The target is FlbD, a small flagellar protein from a bacterium of the Terrabacteria group. The site is a patch of strands and neighbouring loops, and the binder is a nanobody.

Target sequence: MIELKRLNGEIYYLNPLLIETVEARPDVVITLITGKKLVVANTLDEVLAAFQSAMRLFTPTQVAWEVFKNTRHES

Starting nanobody sequence: QVQLVESGGGLVQAGGSLRLSCAASGIISSISSEAWYRQDPGKQRALVARILKNGGTIYDDSVKGRFTISRDNAKNTVHLQMNSLKPEDTAVYYCNAAGYDYDVYYWGQGTQVTVSS

Here is the predicted structure of the unmutated complex.
């Protein structure tokens, strides 16, 4: 989860896996894979840094090892 | 829809004052904050001041102590009192009204503020 701030100052948390795009209009707009558009008080750099930090929890090595362990025989 | 109408811009000498006004009409119940932004040529609009529904305010550091944002709830109008104006304050000023998401995110047409030295 990443911590975000609404324009009214309220804090909320977003699943970073739902993010499709992030852009400034001029406030930062987050488009979700559902098509929903959120506007946040955070700077673009803050959102990108939070996203990068959250994505480090999904290491390719750990995911690849779990997939390999569960699919030991070709289908 | 929400419509925003700005007024109060113009030409003023450095050290002078202006009062910008932004009148809102339409379906305003979804608005949770109002703000003033400025736009310099070739740049995106930048936040100058924001007022929240609970009365809280946020100011850009460059205007703290000189500008005051306020809201008249009876008239659905937001004001920006601009004191001790500097030539650097010259820009187009835009009123913004925002809710919880991008579906509620509206702009006025802008008003020019020009501060001569």
């Amino acid at each position: 989860m990443i911590e975000l701030k609404r324009l009214n100052g309220e804090i909320y948390y977003l699943n970073p896996l739902l993010i499709e795009t992030v852009e400034a209009r001029p406030d930062v707009v987050i488009t979700l894979i559902t098509g929903k558009k959120l506007v946040v008080a955070n700077t673009l750099d803050e959102v990108l840094a939070a996203f990068q930090s959250a994505m480090r929890l999904f290491t390719p090595t750990q995911v690849a090892w779990e997939v390999f362990k569960n699919t030991r025989h070709e289908s | 829809q929400v419509q925003l109408v700005e007024s109060g811009g113009g030409l003023v000498q450095a050290g002078g004052s202006l009062r910008l006004s932004c009148a809102a009409s339409g379906i305003i119940s979804s608005i949770s904050s109002e703000a003033w932004y400025r736009q310099d040529p070739g740049k995106q609009r930048a936040l100058v001041a924001r007022i929240l529904k609970n009365g809280g305010t946020i100011y850009d550091d460059s205007v703290k102590g000189r500008f005051t944002i306020s809201r008249d709830n009876a008239k659905n109008t937001v004001h920006l009192q601009m004191n001790s104006l500097k030539p650097e304050d010259t820009a187009v000023y835009y009123c913004n009204a925002a809710g919880y998401d991008y579906d509620v995110y509206y702009w006025g047409q802008g008003t020019q503020v020009t501060v001569s030295s």

The target's strands present R6, Y12, A24, V29 and the stretch from K36 to V39, while its loops carry L7, N8, R25, P26 and D27. The nanobody meets them with framework residues and its binding loops, the CDRs. Numbering is sequential along each chain, not by an antibody scheme, and every replacement is in the binder. All structures and binding effects here are computed, not measured in a laboratory.

## Design 1: S33A, L52Q, D101Y

In the starting binder, S33 (CDR1) grazes target L7, L52 (CDR2) rests against N8, and D101 (CDR3) skims K36, K37 and V39. Do S33A, L52Q and D101Y do anything to binding at all?

Result: Yes, they are predicted to strengthen it, and all are kept. A33 now packs against target L7, Q52 hydrogen-bonds to L7's backbone, and Y101 covers L38. Binder Y100 trades its backbone bond to target R6 for one to V39. Better nonpolar contact may help, though this design cannot apportion the credit.

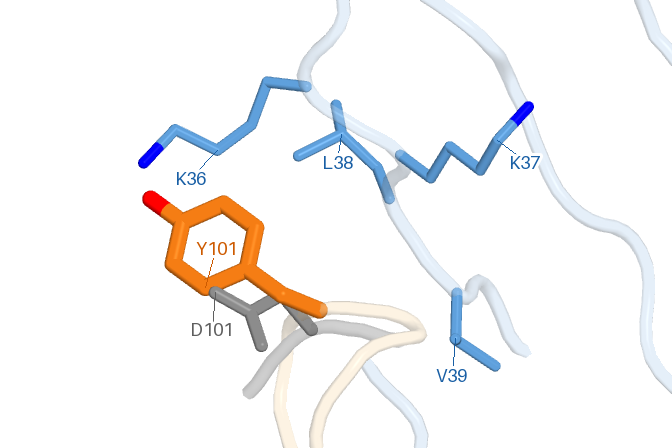
D101Y beside target K36, K37, L38 and V39, with the old side chain gray, the new one orange and target residues blue. These views use one predicted model apiece and draw its polar contacts as dashes; the text counts only contacts that most of the models share.

## Design 2: Y100D

In CDR3, Y100 lies against target R6 and hydrogen-bonds to N8, E10 and the V39 backbone. Good or bad for binding: Y100D?

Result: Good, by prediction, making this the best design so far. D100 retains the backbone bond and forms a salt bridge with target R6. Pairing with that positive charge probably outweighs the lost hydrogen bonds.

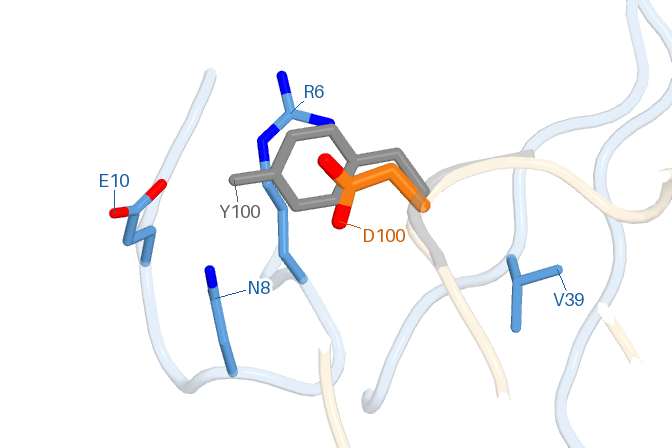
Y100D with target R6, N8, E10 and V39.

## Design 3: S32D, D100Y, V104D

S32 in CDR1 touches target N8, D100 pairs with R6, and V104 in CDR3 has no lasting partner. Where do S32D, D100Y and V104D together belong: stronger binder, weaker binder, or no change?

Result: Stronger binder, as modelled, and all three carry forward. D32 takes over the salt bridge to target R6, contacts L7 and hydrogen-bonds to N8. Y100 spreads across target R6, Y12 and L38, while D104 stays unengaged. Moving the acid plausibly allows both charge pairing and aromatic packing.

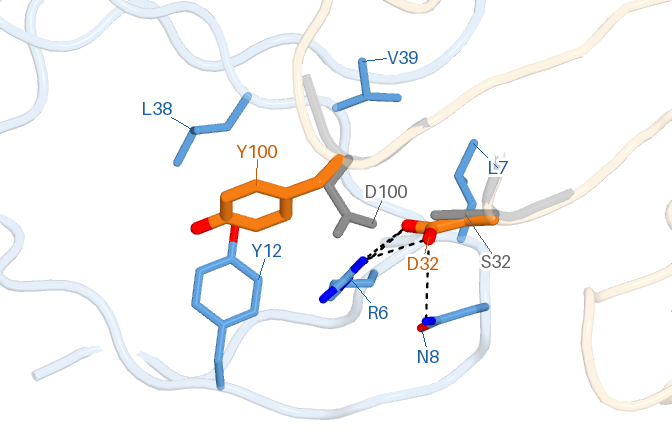
D100Y and S32D with target R6, L7, N8, Y12 and L38.

## Design 4: Y101D

Binder Y101 leans on target L38. Does Y101D alone do anything to binding?

Result: Yes, it weakens predicted binding, so Design 3 stays. D101 only brushes target K36, K37 and V39. Nearby lysines apparently cannot repay the loss of a ring against leucine.

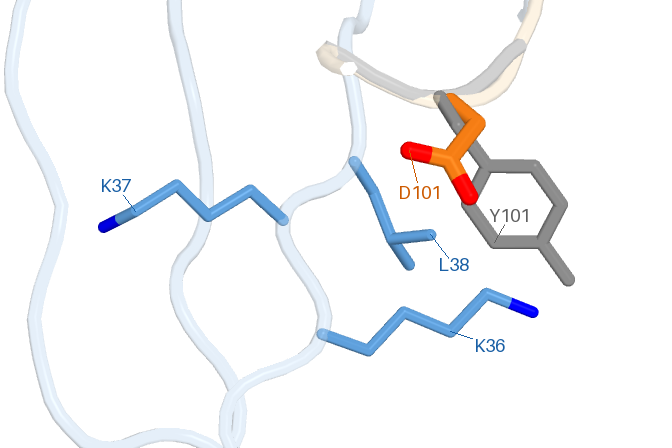
Y101D with target K36, K37 and L38.

## Design 5: Y105R

Y105 in CDR3 nestles against target R25, D27 and V39, hydrogen-bonding to the first two. Good or bad for binding: Y105R?

Result: Bad, with a large predicted loss. R105 makes a salt bridge with target D27 but gives up the bonds to the R25 and D27 backbones. Binder Q44 also loses its bond to target A24. Charge seems a poor substitute for tyrosine's fit.

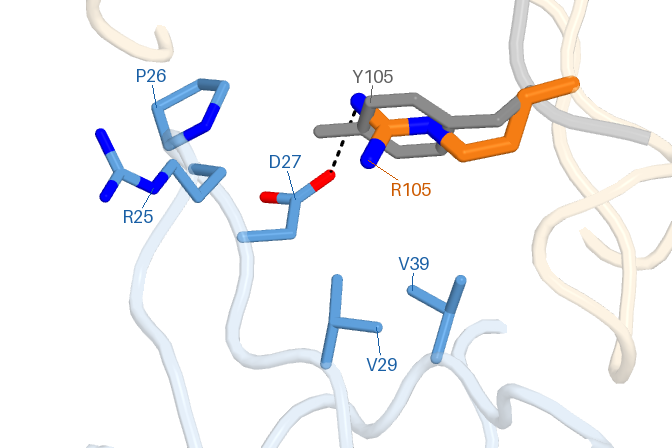
Y105R with target R25, P26, D27, V29 and V39.

## Design 6: Q52N, Y100F, Y102P

Q52 contacts target L7 and N8, and Y100 covers R6, Y12 and L38. Y102 in CDR3 touches target R25, V29, K37 and V39, pairing backbones with K37. Which bin takes Q52N, Y100F and Y102P: stronger, weaker or unchanged?

Result: A far weaker binder is predicted, with no reliable bound arrangement to inspect. Proline lacks a backbone amide hydrogen and could disrupt the pairing, but its effect is not isolated.

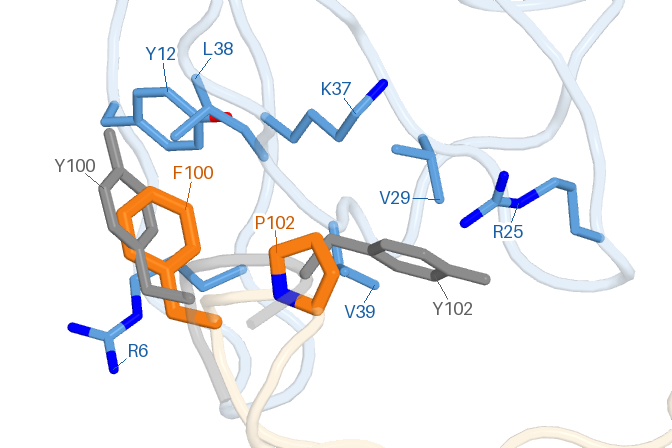
Y100F and Y102P with target R6, Y12, R25, V29 and K37 to V39.

## Design 7: R50T, Y100V, Y102W

R50 in CDR2 forms a salt bridge with target D27, while Y100 and Y102 line the strand from K37 to V39. Do R50T, Y100V and Y102W affect binding?

Result: Yes, computed binding weakens greatly. T50 lets go of target D27, and V100 misses Y12 and L38, although W102 preserves the old contacts. The lost charge pair and reduced packing may both contribute.

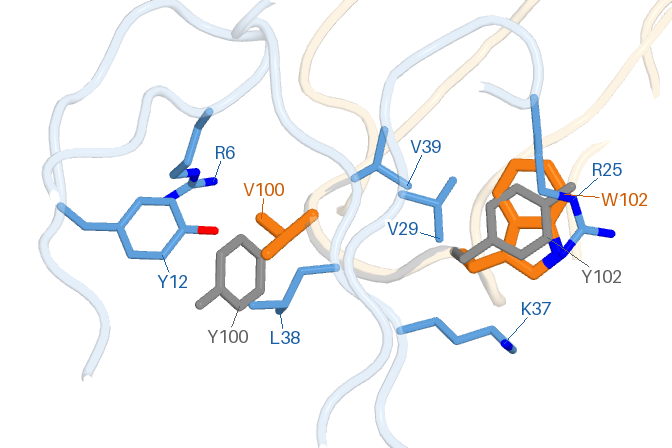
Y102W and Y100V with target R6, Y12, R25, V29 and K37 to V39.

## Design 8: Y100F

Binder Y100 sits against target R6, Y12 and L38. Good or bad for binding: Y100F, which removes only the hydroxyl?

Result: Neither good nor bad in the prediction, so Design 3 remains the best design so far. F100 keeps the same contacts, suggesting that the ring does the work here.

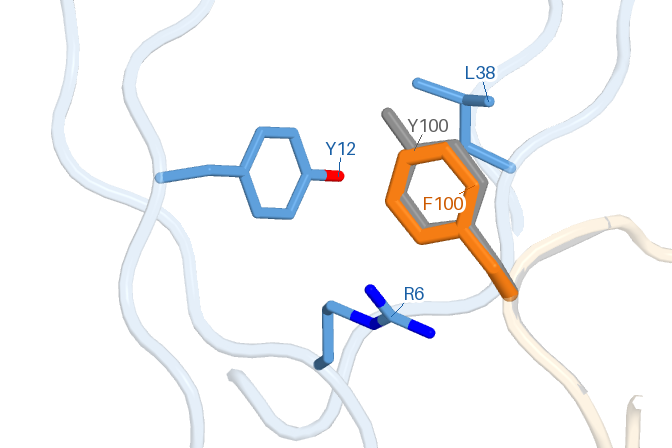
Y100F with target R6, Y12 and L38.

## Design 9: D32S, Q52F, Y101D

D32 pairs with target R6, Q52 bonds to L7's backbone, and Y101 covers L38. Do D32S, Q52F and Y101D sort as stronger, weaker or unchanged?

Result: Much weaker, as modelled. S32 loses the salt bridge, F52 touches target L7 and N8 without a hydrogen bond, and D101 hardly reaches anything. Binder Y100 also loses target Y12, L38 and V39. These losses probably outweigh the contacts gained elsewhere.

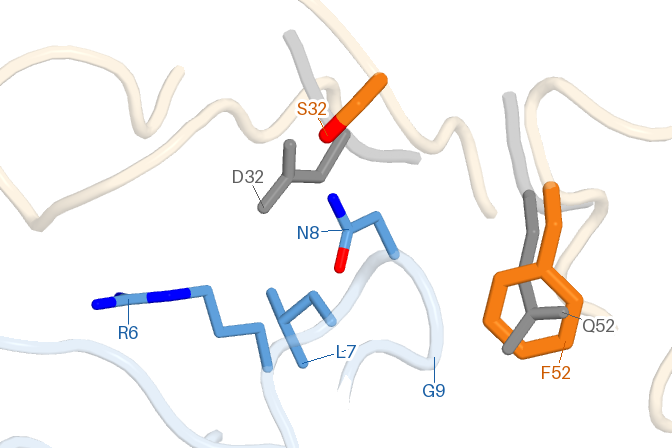
Q52F and D32S with target R6, L7, N8 and G9.

## Design 10: Y100S

The ring of binder Y100 spans target R6, Y12 and L38. Does Y100S do anything to binding?

Result: Yes, it is expected to weaken it. S100 hydrogen-bonds to target R6 and keeps the V39 backbone bond, but the packing disappears, as does binder D32's salt bridge. The ring may help position R6 for that pairing.

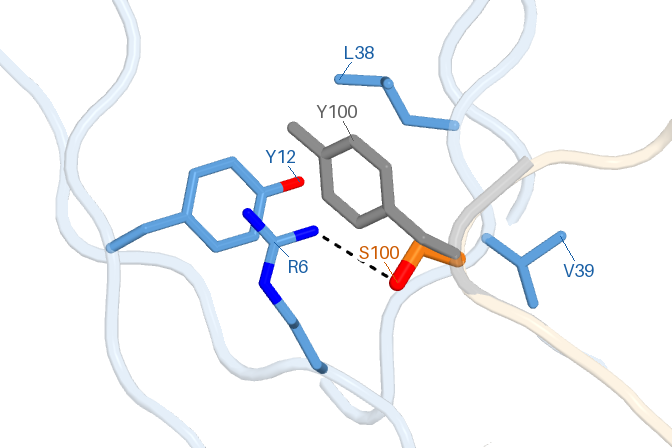
Y100S with target R6, Y12, L38 and V39.

## Design 11: D32S, Q52L, Y101D

Binder D32 and Q52 hold the target stretch from R6 to N8, and Y101 meets L38. Good or bad for binding: D32S, Q52L and Y101D?

Result: Bad, by a wide predicted margin. S32 and L52 touch only target N8, and Y100 slips from Y12, L38 and V39. D101 gains a salt bridge with target K36, apparently too little compensation.

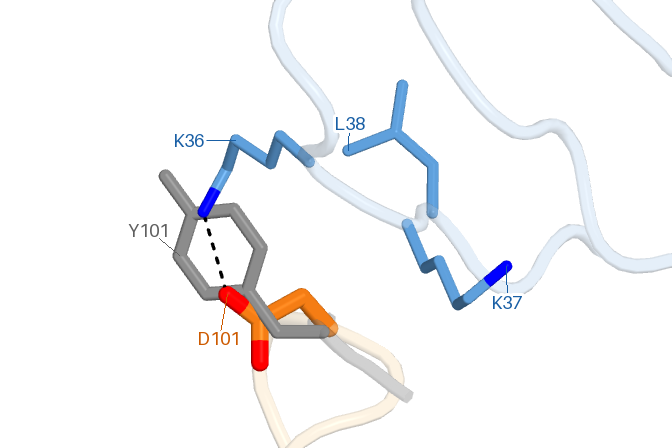
Y101D with target K36, K37 and L38.

## Design 12: D32S, G99L, Y102L

D32 pairs with target R6, G99 in CDR3 grazes V39, and Y102 lies among R25, V29, K37 and V39. Which bin fits D32S, G99L and Y102L: stronger, weaker or unchanged?

Result: Far weaker, by computation, and the binder's placement is too uncertain for contacts to explain why. Losing the acid, losing the ring and crowding the glycine's space are all candidates.

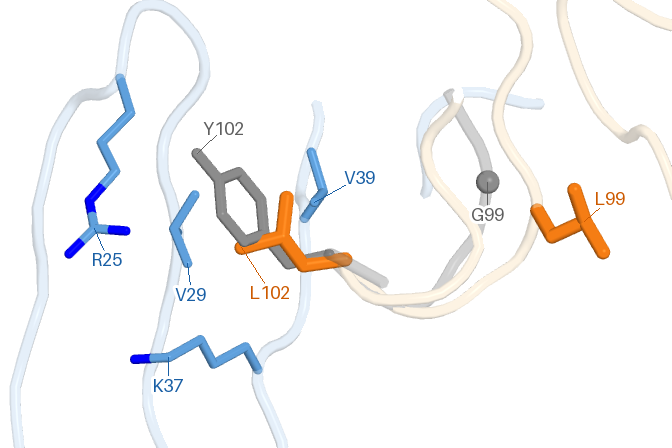
Y102L and G99L with target R25, V29, K37 and V39.

## Design 13: Y105K

Binder Y105 grips target R25 and D27 and touches V39. Does Y105K change binding at all?

Result: Yes, predicted binding falls sharply. K105 makes only a salt bridge with target D27, and binder Q44, Y102 and W107 lose contacts with A24, R25 and P26, respectively. Like arginine, flexible lysine seems unable to seat this loop.

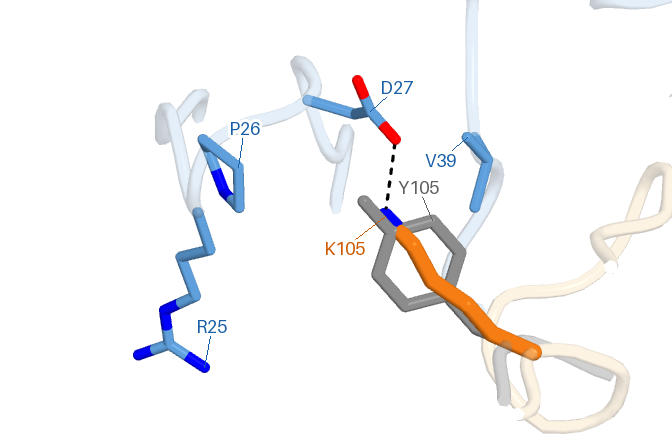
Y105K with target R25, P26, D27 and V39.

## Design 14: D32N, R50A, Y105N

Binder D32 and R50 pair with target R6 and D27, respectively, and Y105 holds R25 and D27. Good or bad for binding: D32N, R50A and Y105N?

Result: Very bad in the prediction, with no trustworthy complex to examine. Removing both charges along with the ring plausibly loosens both sides of the site.

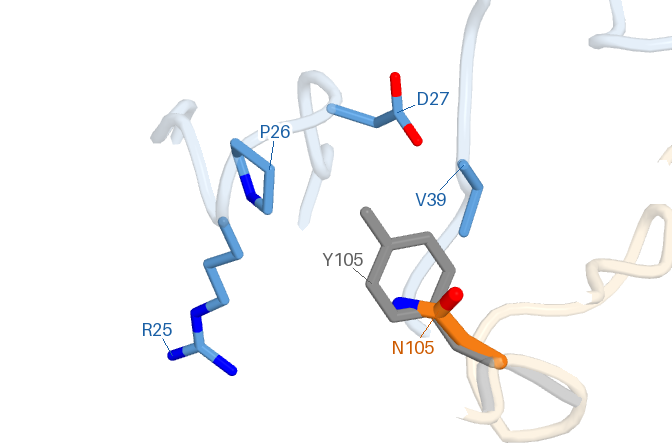
Y105N, laid onto the earlier design's pose, with target R25, P26, D27 and V39.

## Design 15: D32S, T57A, Y101D

D32 engages target R6, L7 and N8, T57 in CDR2 has no consistent contact, and Y101 covers L38. Are D32S, T57A and Y101D a case of stronger, weaker or unchanged?

Result: Much weaker, as computed. S32 retains only target N8, A57 stays unengaged, D101 makes glancing contact, and Y100 loses Y12, L38 and V39. The drop exceeds that for Y101D alone, which suggests a cost from D32S.

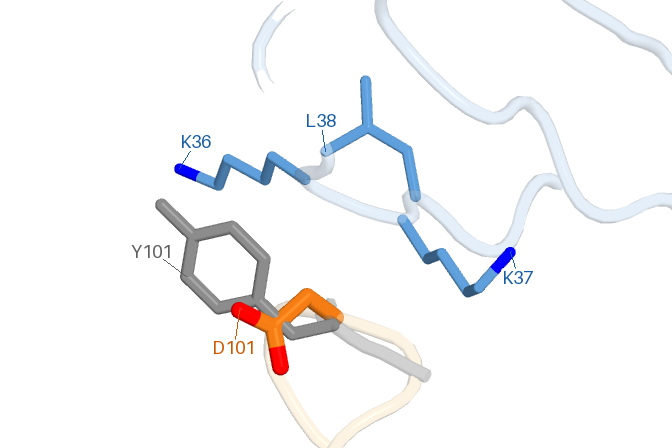
Y101D with target K36, K37 and L38.

## Design 16: D32W

Binder D32 pairs with target R6, touches L7 and hydrogen-bonds to N8. Does D32W do anything to binding?

Result: Yes, it is predicted to weaken it greatly. W32 rests on target R6 and N8 without either polar bond, and Y100 again loses Y12, L38 and V39. A small acid here seems to support CDR3's fit as well.

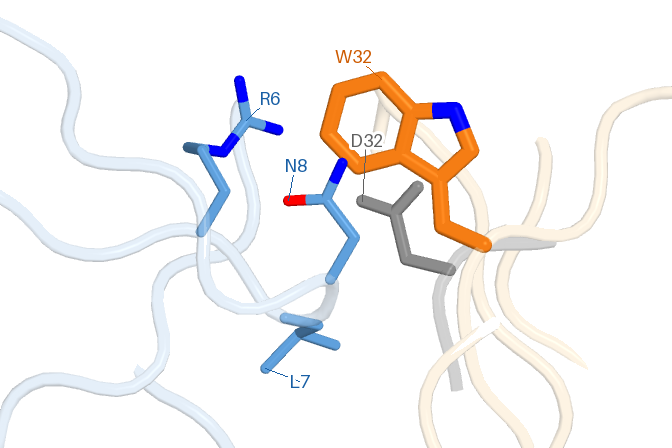
D32W with target R6, L7 and N8.

## Design 17: D32Y, Q52Y, Y105I

D32 bonds to target R6 and N8, Q52 to L7, and Y105 to R25 and D27. Where do D32Y, Q52Y and Y105I fall: stronger, weaker or unchanged?

Result: Far weaker, by prediction, and no dependable bound structure emerges. The new rings may crowd the target's L7 loop, while isoleucine's side chain cannot hydrogen-bond, but both explanations are conjecture.

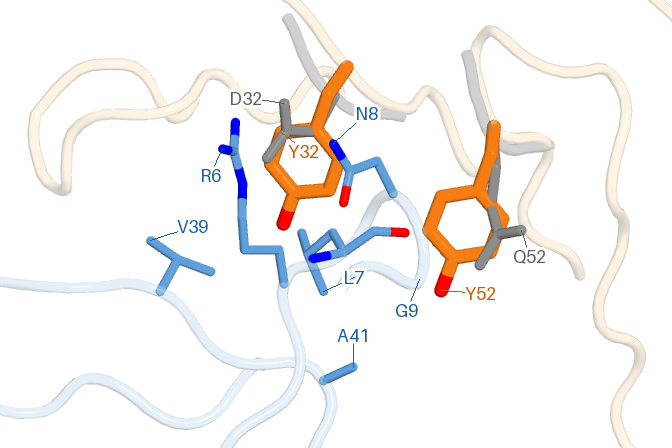
D32Y and Q52Y, laid onto the earlier design's pose, with target R6 to G9, V39 and A41.

## What does FlbD want from a binder?

The overall best is Design 3, predicted to bind far better than the start, with a confidently modelled interface. It carries S32D, S33A, L52Q, D101Y and V104D.

Final sequence: QVQLVESGGGLVQAGGSLRLSCAASGIISSIDAEAWYRQDPGKQRALVARIQKNGGTIYDDSVKGRFTISRDNAKNTVHLQMNSLKPEDTAVYYCNAAGYYYDDYYWGQGTQVTVSS

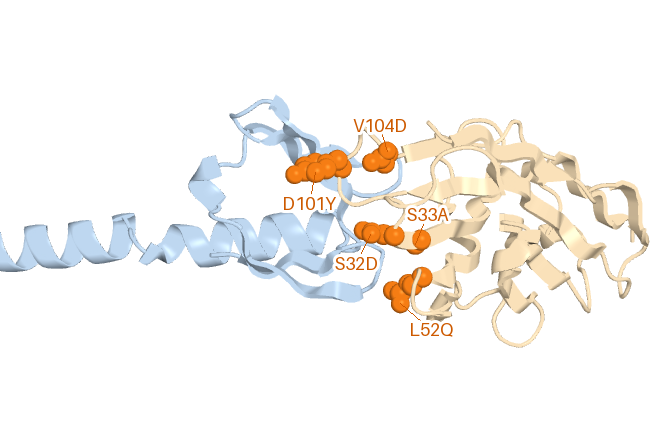
The final complex, with the target pale blue, the binder pale orange and side chains that differ from the start as orange spheres.

The predictions favor an acid facing target R6, best supplied by binder D32 alongside tyrosine or phenylalanine at 100. They favor Y101 over target L38, and Y105 for packing and hydrogen bonding against the target's R25 to D27 loop.

Binder Y100 and Y102 pair backbones with target V39 and K37, R50 meets D27's charge, and small A33 and polar Q52 engage L7. Framework Y37, Q44 and W107 surround target P26. Support for positions 33, 50, 52 and 102 comes only from combined replacements, and the framework is untested.

The predictions argue against trading a fitted ring for a charge at 101 or 105, against serine at 100 and against bulk at 32. More tentatively, they discourage proline or added crowding where CDR3 follows the target's strand.